# Design review: an antibody Fv against a DUF4333 domain-containing protein

Target sequence: MVGRTGRLLAAGVTAVASAAALAGCTVSASAERTVSPPRFEASVADALEQEVGQRPEVDCGTDDVELVEGNTVHCDIGAEGDTTVYDSTVEVRDVDGSRYSVRVEVAEQPKTP

Starting Fv, with heavy (HC) and light (LC) chains each numbered sequentially: VH: EVQLVESGGGLIQPGGSLRLSCSASEFISGNAFLTWVRQAPGKGLEWVSIILMFGNIRYADSVKGRFSISRDDSRNTLYLQMNSLRAEDTAVYYCARHKMILVNNPLTFKNSIWGQGTMVTVSS VL: QSALTQPPSASGSPGQSVTISCTGTRSDVEGFKYVSWYQQHPGKAPKLIISETSKRQSGVPARFSGSKSGNRASLTVSGLQTEDEADYYCSSWDRSNRRLVFGTGTKVTVL

Structure prediction before any mutation:
């Protein structure tokens, strides 16, 4: 979960409370609204590999990614064993609970060393 | 803006070979997608070949084993080597550069830039 | 072989709307999520006008719009003008076979 730029404190109880109050309202969904960098990177790498036939190295930094429609993350993309790295803009799309898709736009020019 | 110019077309007999060139006015990065697309007289567009990101290459079934695509980055040039030419290969051949967008399958293109084409006629 | 089918022609008078369909086959259903549209005037190279089904490319007039429902994509040209007379091709990436596919093409005539 990306720091508490978010929500959870209100919802923690969650959930619970609403139905309240109880419950069903916001809380438990909040806990699933982020994805760790390694998992997000794997999603990007999987998507690229399926389309271009080779799995890239992907580095999206160290912050958890919020699963919010339209959220944008910059990731470095490169071929395994190659020092050339491209910036990419990765947009979160089709969010449905913890499921999502990505839109990846790779920069035309490599990053300067 | 990048400009593409094809050359090397002409009249050739069946069984012959031609090499088409596509010269770019400036460097095309390795993550751009480079394609050859052809259009027979009075017909629609037919994809021929592509160099994907990371250098993976694909060919249309109709040209596999006869055509080969390559690039020379030092000369900003894309090539299409065409061997064992047949009458049905008669077409205008376009080269194009595309920027890749991946949207969680399938891949799509933006900012496509096309050359004006070079005519290949295969006839006895 | 093309897996994207278009009507061979469509026509309209200046100021009217013309809609061109592009229908994917069963093999394109999972890969046929996003469609590109190309415009080609006689003797000229194709020009990409729509990507990602509905995103107009830079410099393309707002009268061009794209949409999709199921395995059918549509290009609509509203407020038809004489310079819109051209051939139009849809295109998509066939992920199962990793190949670029073009539709059969539609000649648009401005009456």
């Amino acid at each position: 979960m990306v720091g508490r730029t978010g929500r959870l404190l209100a919802a923690g109880v969650t959930a619970v409370a609403s139905a309240a109050a109880l419950a069903g309202c916001t809380v438990s969904a909040s806990a699933e609204r982020t994805v760790s960098p390694p998992r997000f990177e794997a999603s990007v790498a999987d998507a690229l590999e399926q389309e271009v036939g080779q799995r890239p190295e992907v580095d999206c930094g160290t912050d958890d990614v919020e699963l919010v429609e339209g959220n944008t993350v910059h990731c470095d993309i490169g071929a395994e064993g190659d020092t050339t790295v491209y910036d990419s803009t990765v947009e979160v799309r089709d969010v449905d609970g913890s499921r999502y898709s990505v839109r990846v736009e790779v920069a035309e020019q490599p990053k300067t060393p | 803006e990048v400009q593409l110019v094809e050359s090397g077309g002409g009249l050739i007999q069946p069984g012959g070979s031609l090499r088409l060139s596509c010269s770019a006015s400036e460097f095309i990065s390795g993550n751009a997608f480079l394609t050859w697309v052809r259009q027979a007289p009075g017909k629609g567009l037919e994809w021929v070949s592509i160099i994907l990101m990371f250098g993976n290459i694909r060919y249309a079934d109709s040209v596999k084993g006869r055509f080969s695509i390559s690039r020379d980055d030092s000369r900003n040039t894309l090539y299409l080597q065409m061997n064992s030419l047949r009458a049905e290969d008669t077409a205008v051949y376009y080269c194009a550069r595309h920027k890749m967008i991946l949207v969680n399958n399938p891949l799509t293109f933006k900012n496509s830039i096309w050359g004006q084409g070079t005519m290949v006629t295969v006839s006895s | 072989q093309s897996a994207l089918t278009q009507p061979p022609s469509a026509s309209g008078s200046p100021g009217q709307s013309v809609t061109i369909s592009c229908t994917g086959t069963r093999s394109d259903v999972e890969g046929f999520k996003y469609v590109s549209w190309y415009q080609q005037h006689p003797g000229k190279a194709p020009k990409l006008i729509i990507s990602e089904t509905s995103k107009r490319q830079s410099g393309v007039p707002a009268r061009f719009s794209g949409s999709k429902s199921g395995n059918r994509a549509s290009l609509t040209v509203s407020g038809l003008q004489t310079e819109d007379e051209a051939d139009y091709y849809c295109s998509s990436w066939d992920r199962s076979n990793r190949r670029l596919v073009f539709g059969t093409g539609t000649k648009v005539t401005v009456l």

All structures and binding effects described here were computed, not measured.

## HC Leu102→Tyr

HC Leu102, in CDR-H3, lay against target Ala47, Leu48, Glu51 and Val104, and paired its backbone with Val104. With tyrosine here, predicted binding was essentially unaffected. The ring traded target Leu48 for Val102 and kept the backbone bond, suggesting room for a larger, mostly nonpolar side chain. Leucine was retained.

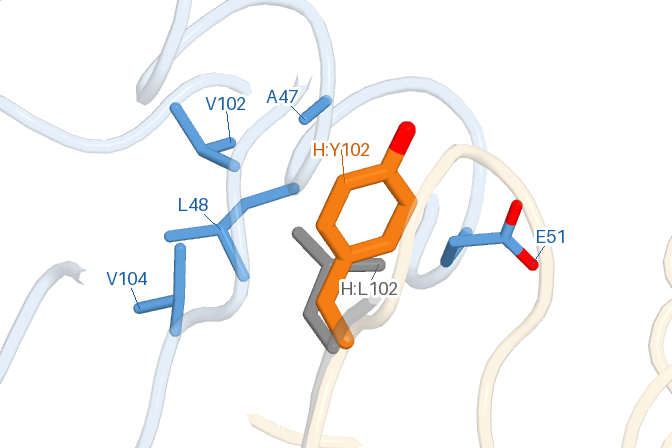
HC Leu102→Tyr (old side chain gray, new orange) beside target Ala47, Leu48, Glu51, Val102 and Val104 (blue). These views use one predicted model apiece and draw its polar contacts as dashes; the text counts only contacts that most of the models share.

## HC Val103→Leu

Next along the loop, HC Val103 rested on target Arg103. Leucine was expected to leave binding as it was. It met the same arginine, its extra carbon finding no new partner, and was not kept.

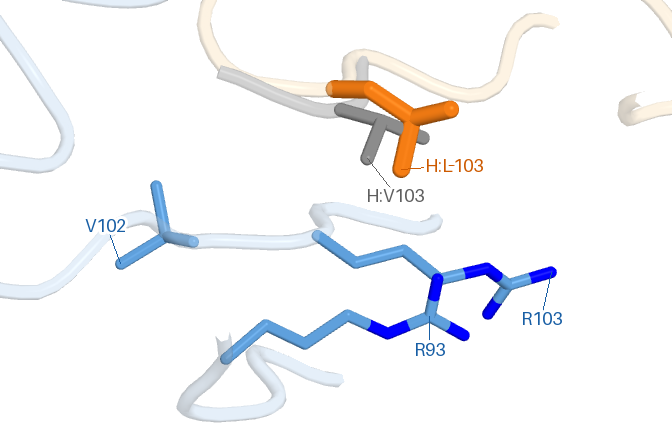
HC Val103→Leu with target Arg93, Val102 and Arg103.

## HC Asn111→Tyr

HC Asn111, late in CDR-H3, only grazed target Glu108. Carrying tyrosine, the Fv was predicted to bind better than the starting design, and the mutation was carried forward.

The tyrosine lay against target Glu108 and hydrogen-bonded to it, so its longer reach probably helped. HC Lys99 also exchanged its salt bridge with target Glu105 for a hydrogen bond to the backbone of target Val106.

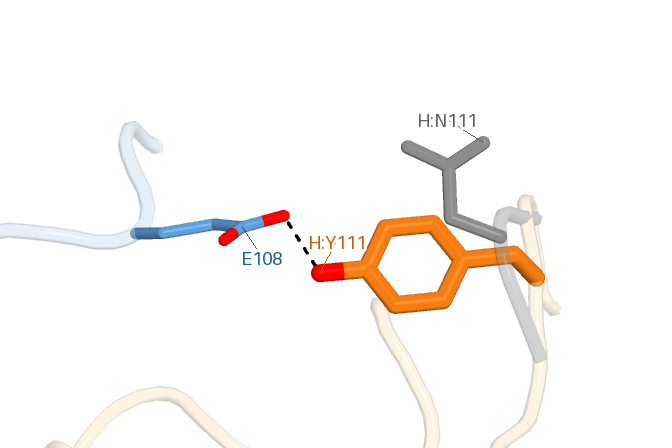
HC Asn111→Tyr with target Glu108.

## HC Leu107→Asp

HC Leu107, in CDR-H3, leaned on target Glu51. Per the model, aspartate lowered affinity sharply relative to the best design so far, and it was dropped. Its carboxylate sat beside that of Glu51, making repulsion the likely cause. The disturbance spread: HC Leu102 lost packing with target Ala47 and Val104, and HC Asn105 lost its hydrogen bond to target Gln50.

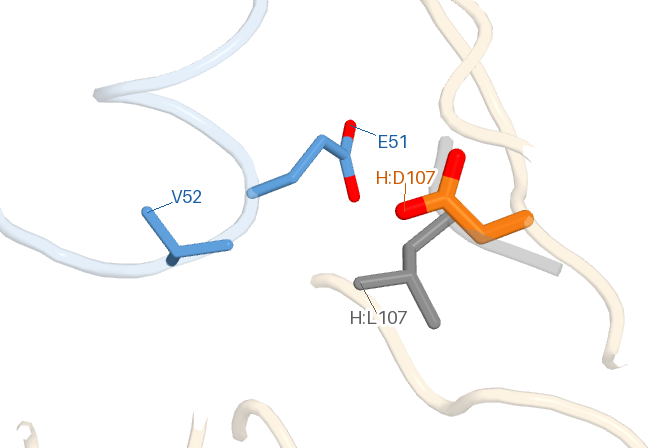
HC Leu107→Asp with target Glu51 and Val52.

## HC Asn56→Ile

In CDR-H2, HC Asn56 hydrogen-bonded to target Gln54 and the Val52 backbone. Isoleucine pushed predicted binding neither way and was set aside. It lay along target Val52, Gly53 and Gln54, where added packing may have offset the lost hydrogen bonds.

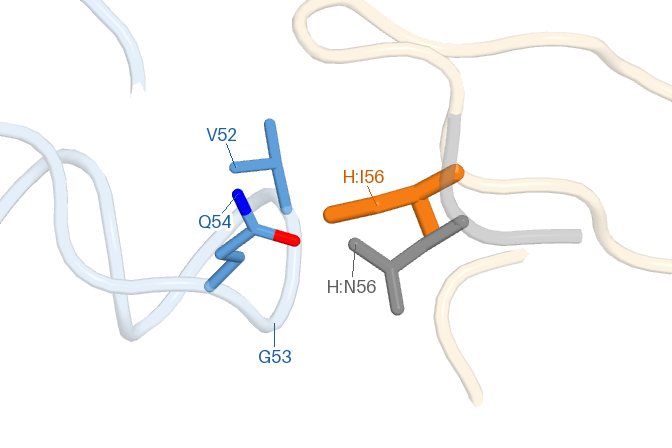
HC Asn56→Ile with target Val52, Gly53 and Gln54.

## HC Ser29→Phe

HC Ser29, in CDR-H1, touched target Tyr86 and hydrogen-bonded to the Glu108 backbone. With phenylalanine, modelled binding hardly changed, so serine stayed. The ring merely brushed Glu108, and HC Gly30 lost its bond to target Tyr86, suggesting that these contacts contributed little.

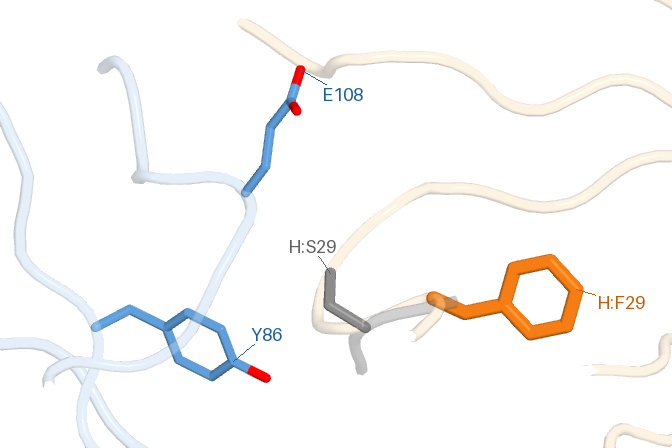
HC Ser29→Phe with target Tyr86 and Glu108.

## HC Leu102→Glu

HC Leu102 sat between the target's helix, at Ala47, Leu48 and Glu51, and its strand, at Val104. Glutamate was expected to weaken binding and was rejected. It contacted only target Arg103, giving up the leucine's packing and backbone bond. A carboxylate is costly to remove from water, which probably kept it out of this largely nonpolar site.

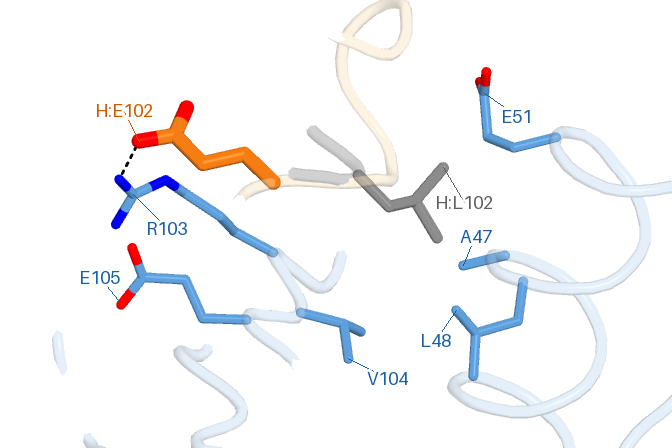
HC Leu102→Glu with target Ala47, Leu48, Glu51, Arg103 and Val104.

## HC Asn31→Thr

HC Asn31, in CDR-H1, contacted target Tyr86 and Val106 and hydrogen-bonded to the Ala107 backbone. Carrying threonine, the Fv was predicted to bind better than the best design so far, and the mutation joined HC Asn111→Tyr.

Threonine kept the same partners, so its own contacts did not explain the gain. In CDR-H2, HC Phe54 picked up target Ile77, Tyr86 and a backbone hydrogen bond to Gln54 while leaving Pro56. That resettling may have contributed.

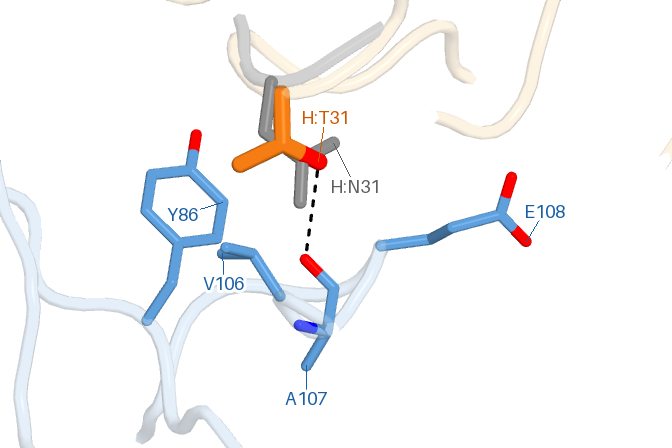
HC Asn31→Thr with target Tyr86, Val106, Ala107 and Glu108.

## HC Ile101→Val

HC Ile101, in CDR-H3, lay against target Arg103. Per the model, valine probably did not alter affinity, and it was not adopted. It touched both Arg103 and Glu105 of the target, so a smaller branched side chain seemed sufficient.

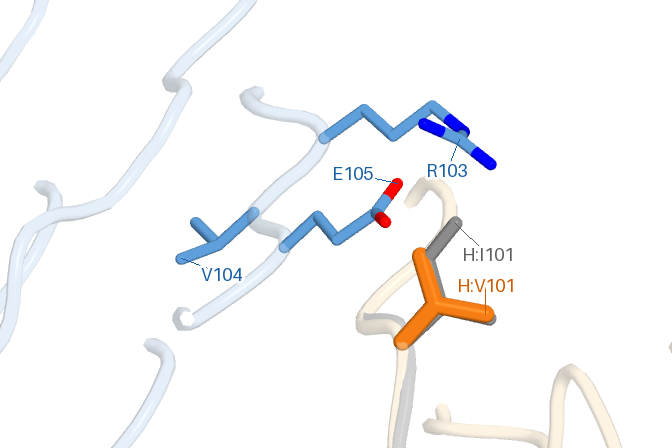
HC Ile101→Val with target Arg103, Val104 and Glu105.

## HC Ser29→Thr

HC Ser29 now rested on target Glu108 and bonded to its backbone. Threonine basically left predicted binding where it was, and serine remained. The hydroxyl bond survived, and added contacts with target Tyr86 and Gln109 brought no evident benefit.

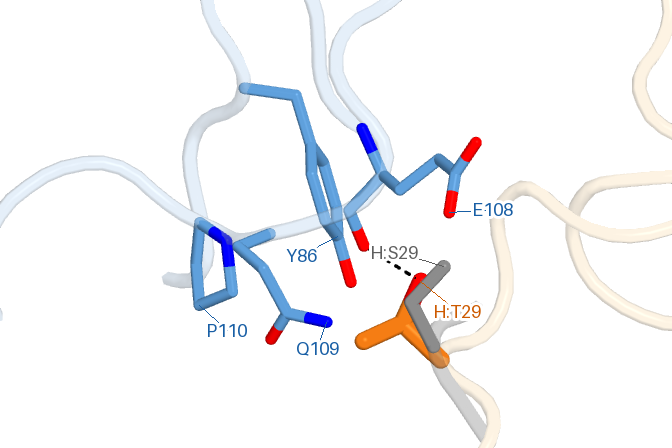
HC Ser29→Thr with target Tyr86, Glu108, Gln109 and Pro110.

## HC Asn104→Asp

HC Asn104, in CDR-H3, hydrogen-bonded to target Asp94 and Ser101. With aspartate, computed binding was about the same, so asparagine stayed. Those bonds gave way to a salt bridge with target Arg93, whose benefit was plausibly cancelled by the like charge of neighboring Asp94.

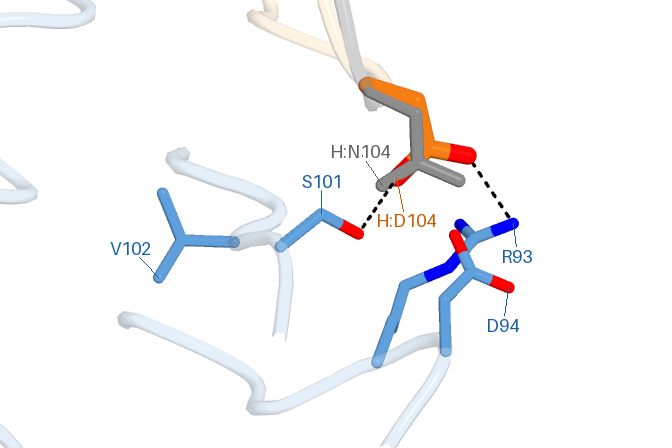
HC Asn104→Asp with target Arg93, Asp94, Ser101 and Val102.

## LC Arg98→Lys

In CDR-L3, LC Arg98 bonded to the backbone of target Gln50 and touched Gly53. Lysine was expected to make little difference to binding and was not kept. It shifted onto target Glu51 but preserved the backbone bond, which either basic side chain could apparently supply.

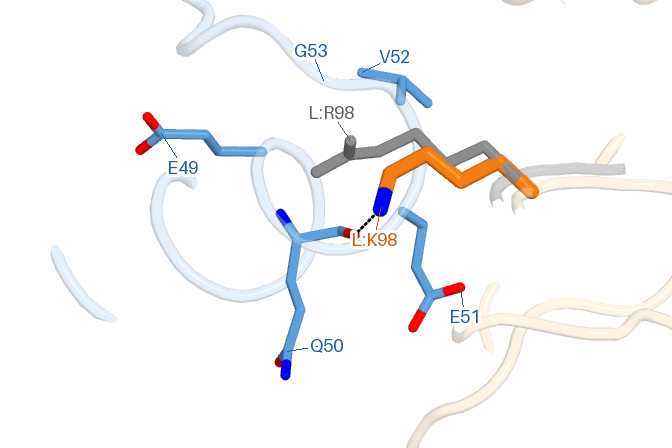
LC Arg98→Lys with target Gln50, Glu51 and Gly53.

## HC Asn56→Gly

HC Asn56 now hydrogen-bonded to target Gln54 and the backbones of Val52 and Gly53. Carrying glycine, the Fv was predicted to bind like the best design so far, which stood. Only a faint contact with Gln54 remained. Together with the isoleucine variant, this suggested that the asparagine's bonds were dispensable.

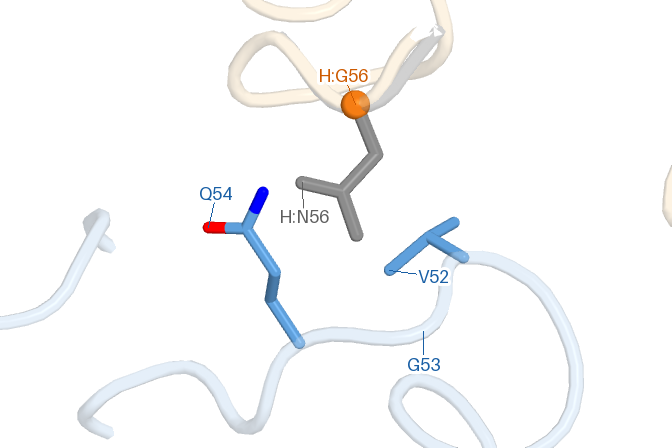
HC Asn56→Gly with target Val52, Gly53 and Gln54.

## HC Gly30→Arg

HC Gly30, in CDR-H1, bonded through its backbone to target Tyr86. Per the model, arginine left affinity much the same, and glycine was retained. The arginine lost that bond and only skimmed Tyr86, again pointing to a tolerant part of the loop.

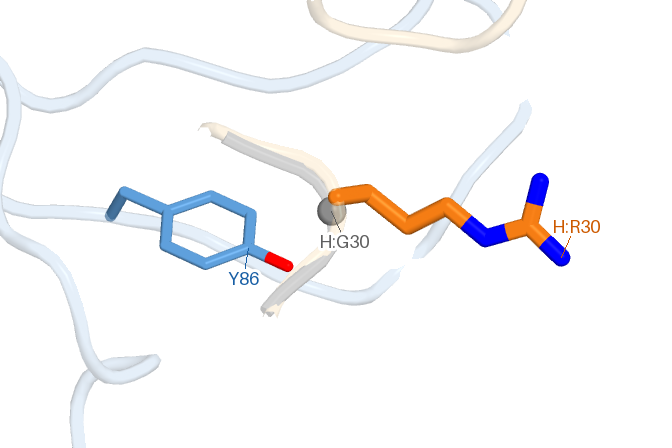
HC Gly30→Arg with target Tyr86.

## HC Leu102→Asp

HC Leu102 still nestled among target Ala47, Leu48, Glu51 and Val104. Aspartate pushed predicted binding steeply downward and was discarded. Like glutamate, it lost the backbone bond and touched only target Arg103, but here the Fv also shifted on the target, and HC Leu107 came away from target Glu51. Since tyrosine was tolerated, the likely problem was negative charge, perhaps harder to steer toward water on a shorter side chain.

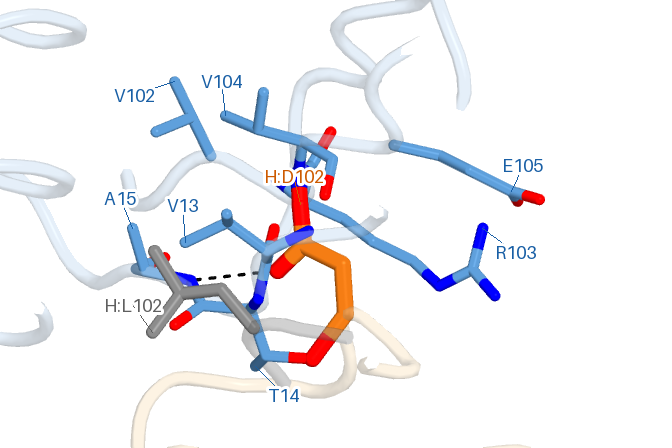
HC Leu102→Asp, with the old binder laid onto the new pose, near target Val102, Arg103, Val104 and Glu105.

## LC Glu52→Met

LC Glu52, in CDR-L2, formed a salt bridge with target Arg103. With methionine, modelled binding held steady, and glutamate stayed. Methionine scarcely reached the arginine, so the bridge probably added little net stability, as is common when water competes for both charges.

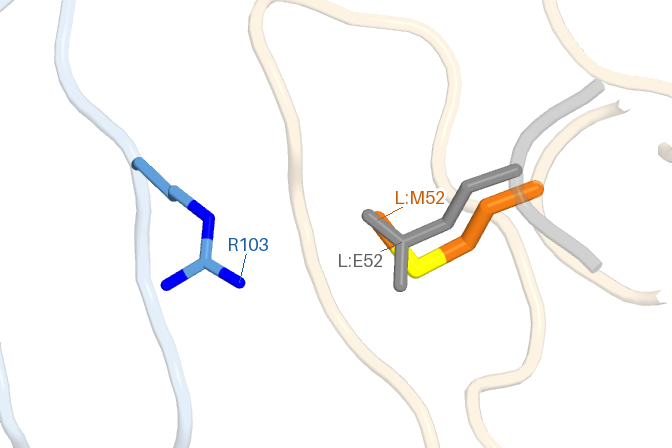
LC Glu52→Met with target Arg103.

## HC Pro106→Arg

HC Pro106, in CDR-H3, made only glancing contact with target Glu51. Arginine was expected to improve binding over the best design so far, and it was kept.

It formed a salt bridge with Glu51, complementing the charge that had apparently repelled HC Asp107. HC Asn105 also gained packing with target Ala47 and Ser101 and a backbone pairing with target Val102. Both the new charge and release from proline's backbone constraint may have helped, outweighing a few contacts lost in CDR-H1 and CDR-H2.

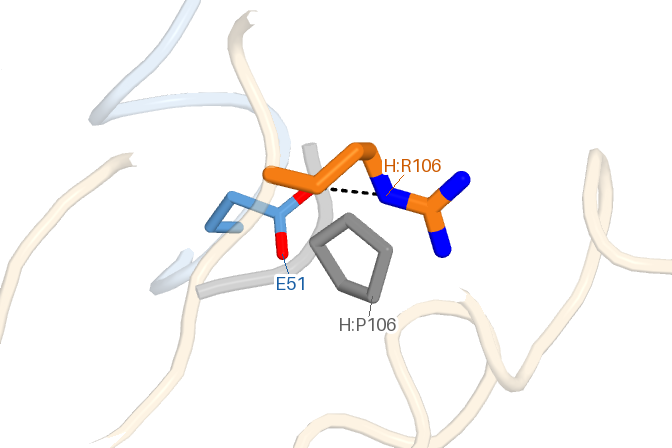
HC Pro106→Arg with target Glu51.

## HC Asn31→Thr/Pro106→Arg/Asn111→Tyr

The best design overall combined these three mutations. It was predicted to bind far better than the starting Fv, and its interface was modelled with confidence.

Final sequence: VH: EVQLVESGGGLIQPGGSLRLSCSASEFISGTAFLTWVRQAPGKGLEWVSIILMFGNIRYADSVKGRFSISRDDSRNTLYLQMNSLRAEDTAVYYCARHKMILVNNRLTFKYSIWGQGTMVTVSS VL: QSALTQPPSASGSPGQSVTISCTGTRSDVEGFKYVSWYQQHPGKAPKLIISETSKRQSGVPARFSGSKSGNRASLTVSGLQTEDEADYYCSSWDRSNRRLVFGTGTKVTVL

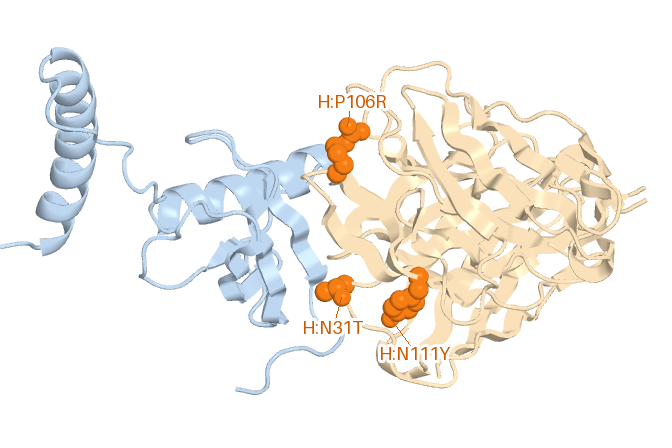
The final complex, with the target pale blue, the Fv pale orange and the side chains of HC Asn31→Thr/Pro106→Arg/Asn111→Tyr as orange spheres.

## What the predictions favored

The predictions favored an interface built around CDR-H3. HC position 102 called for a bulky, mostly nonpolar residue, leucine or tyrosine, between the target's helix and strand, with its backbone paired to target Val104. Target Glu51 was best served by arginine at HC 106 beside leucine at HC 107, and target Glu108 by a tyrosine at HC 111 long enough to hydrogen-bond to it. Threonine was preferred to asparagine at HC 31, against target Tyr86 and Val106. HC Phe54 packed broadly nearby, though it was never varied.

The changes to avoid were acidic residues at HC 102 and 107, both close to target Glu51. The substitutions tried at HC 29, 30, 56, 101, 103 and 104 and at LC 52 and 98 left predicted binding about the same, even when they removed a hydrogen bond or salt bridge.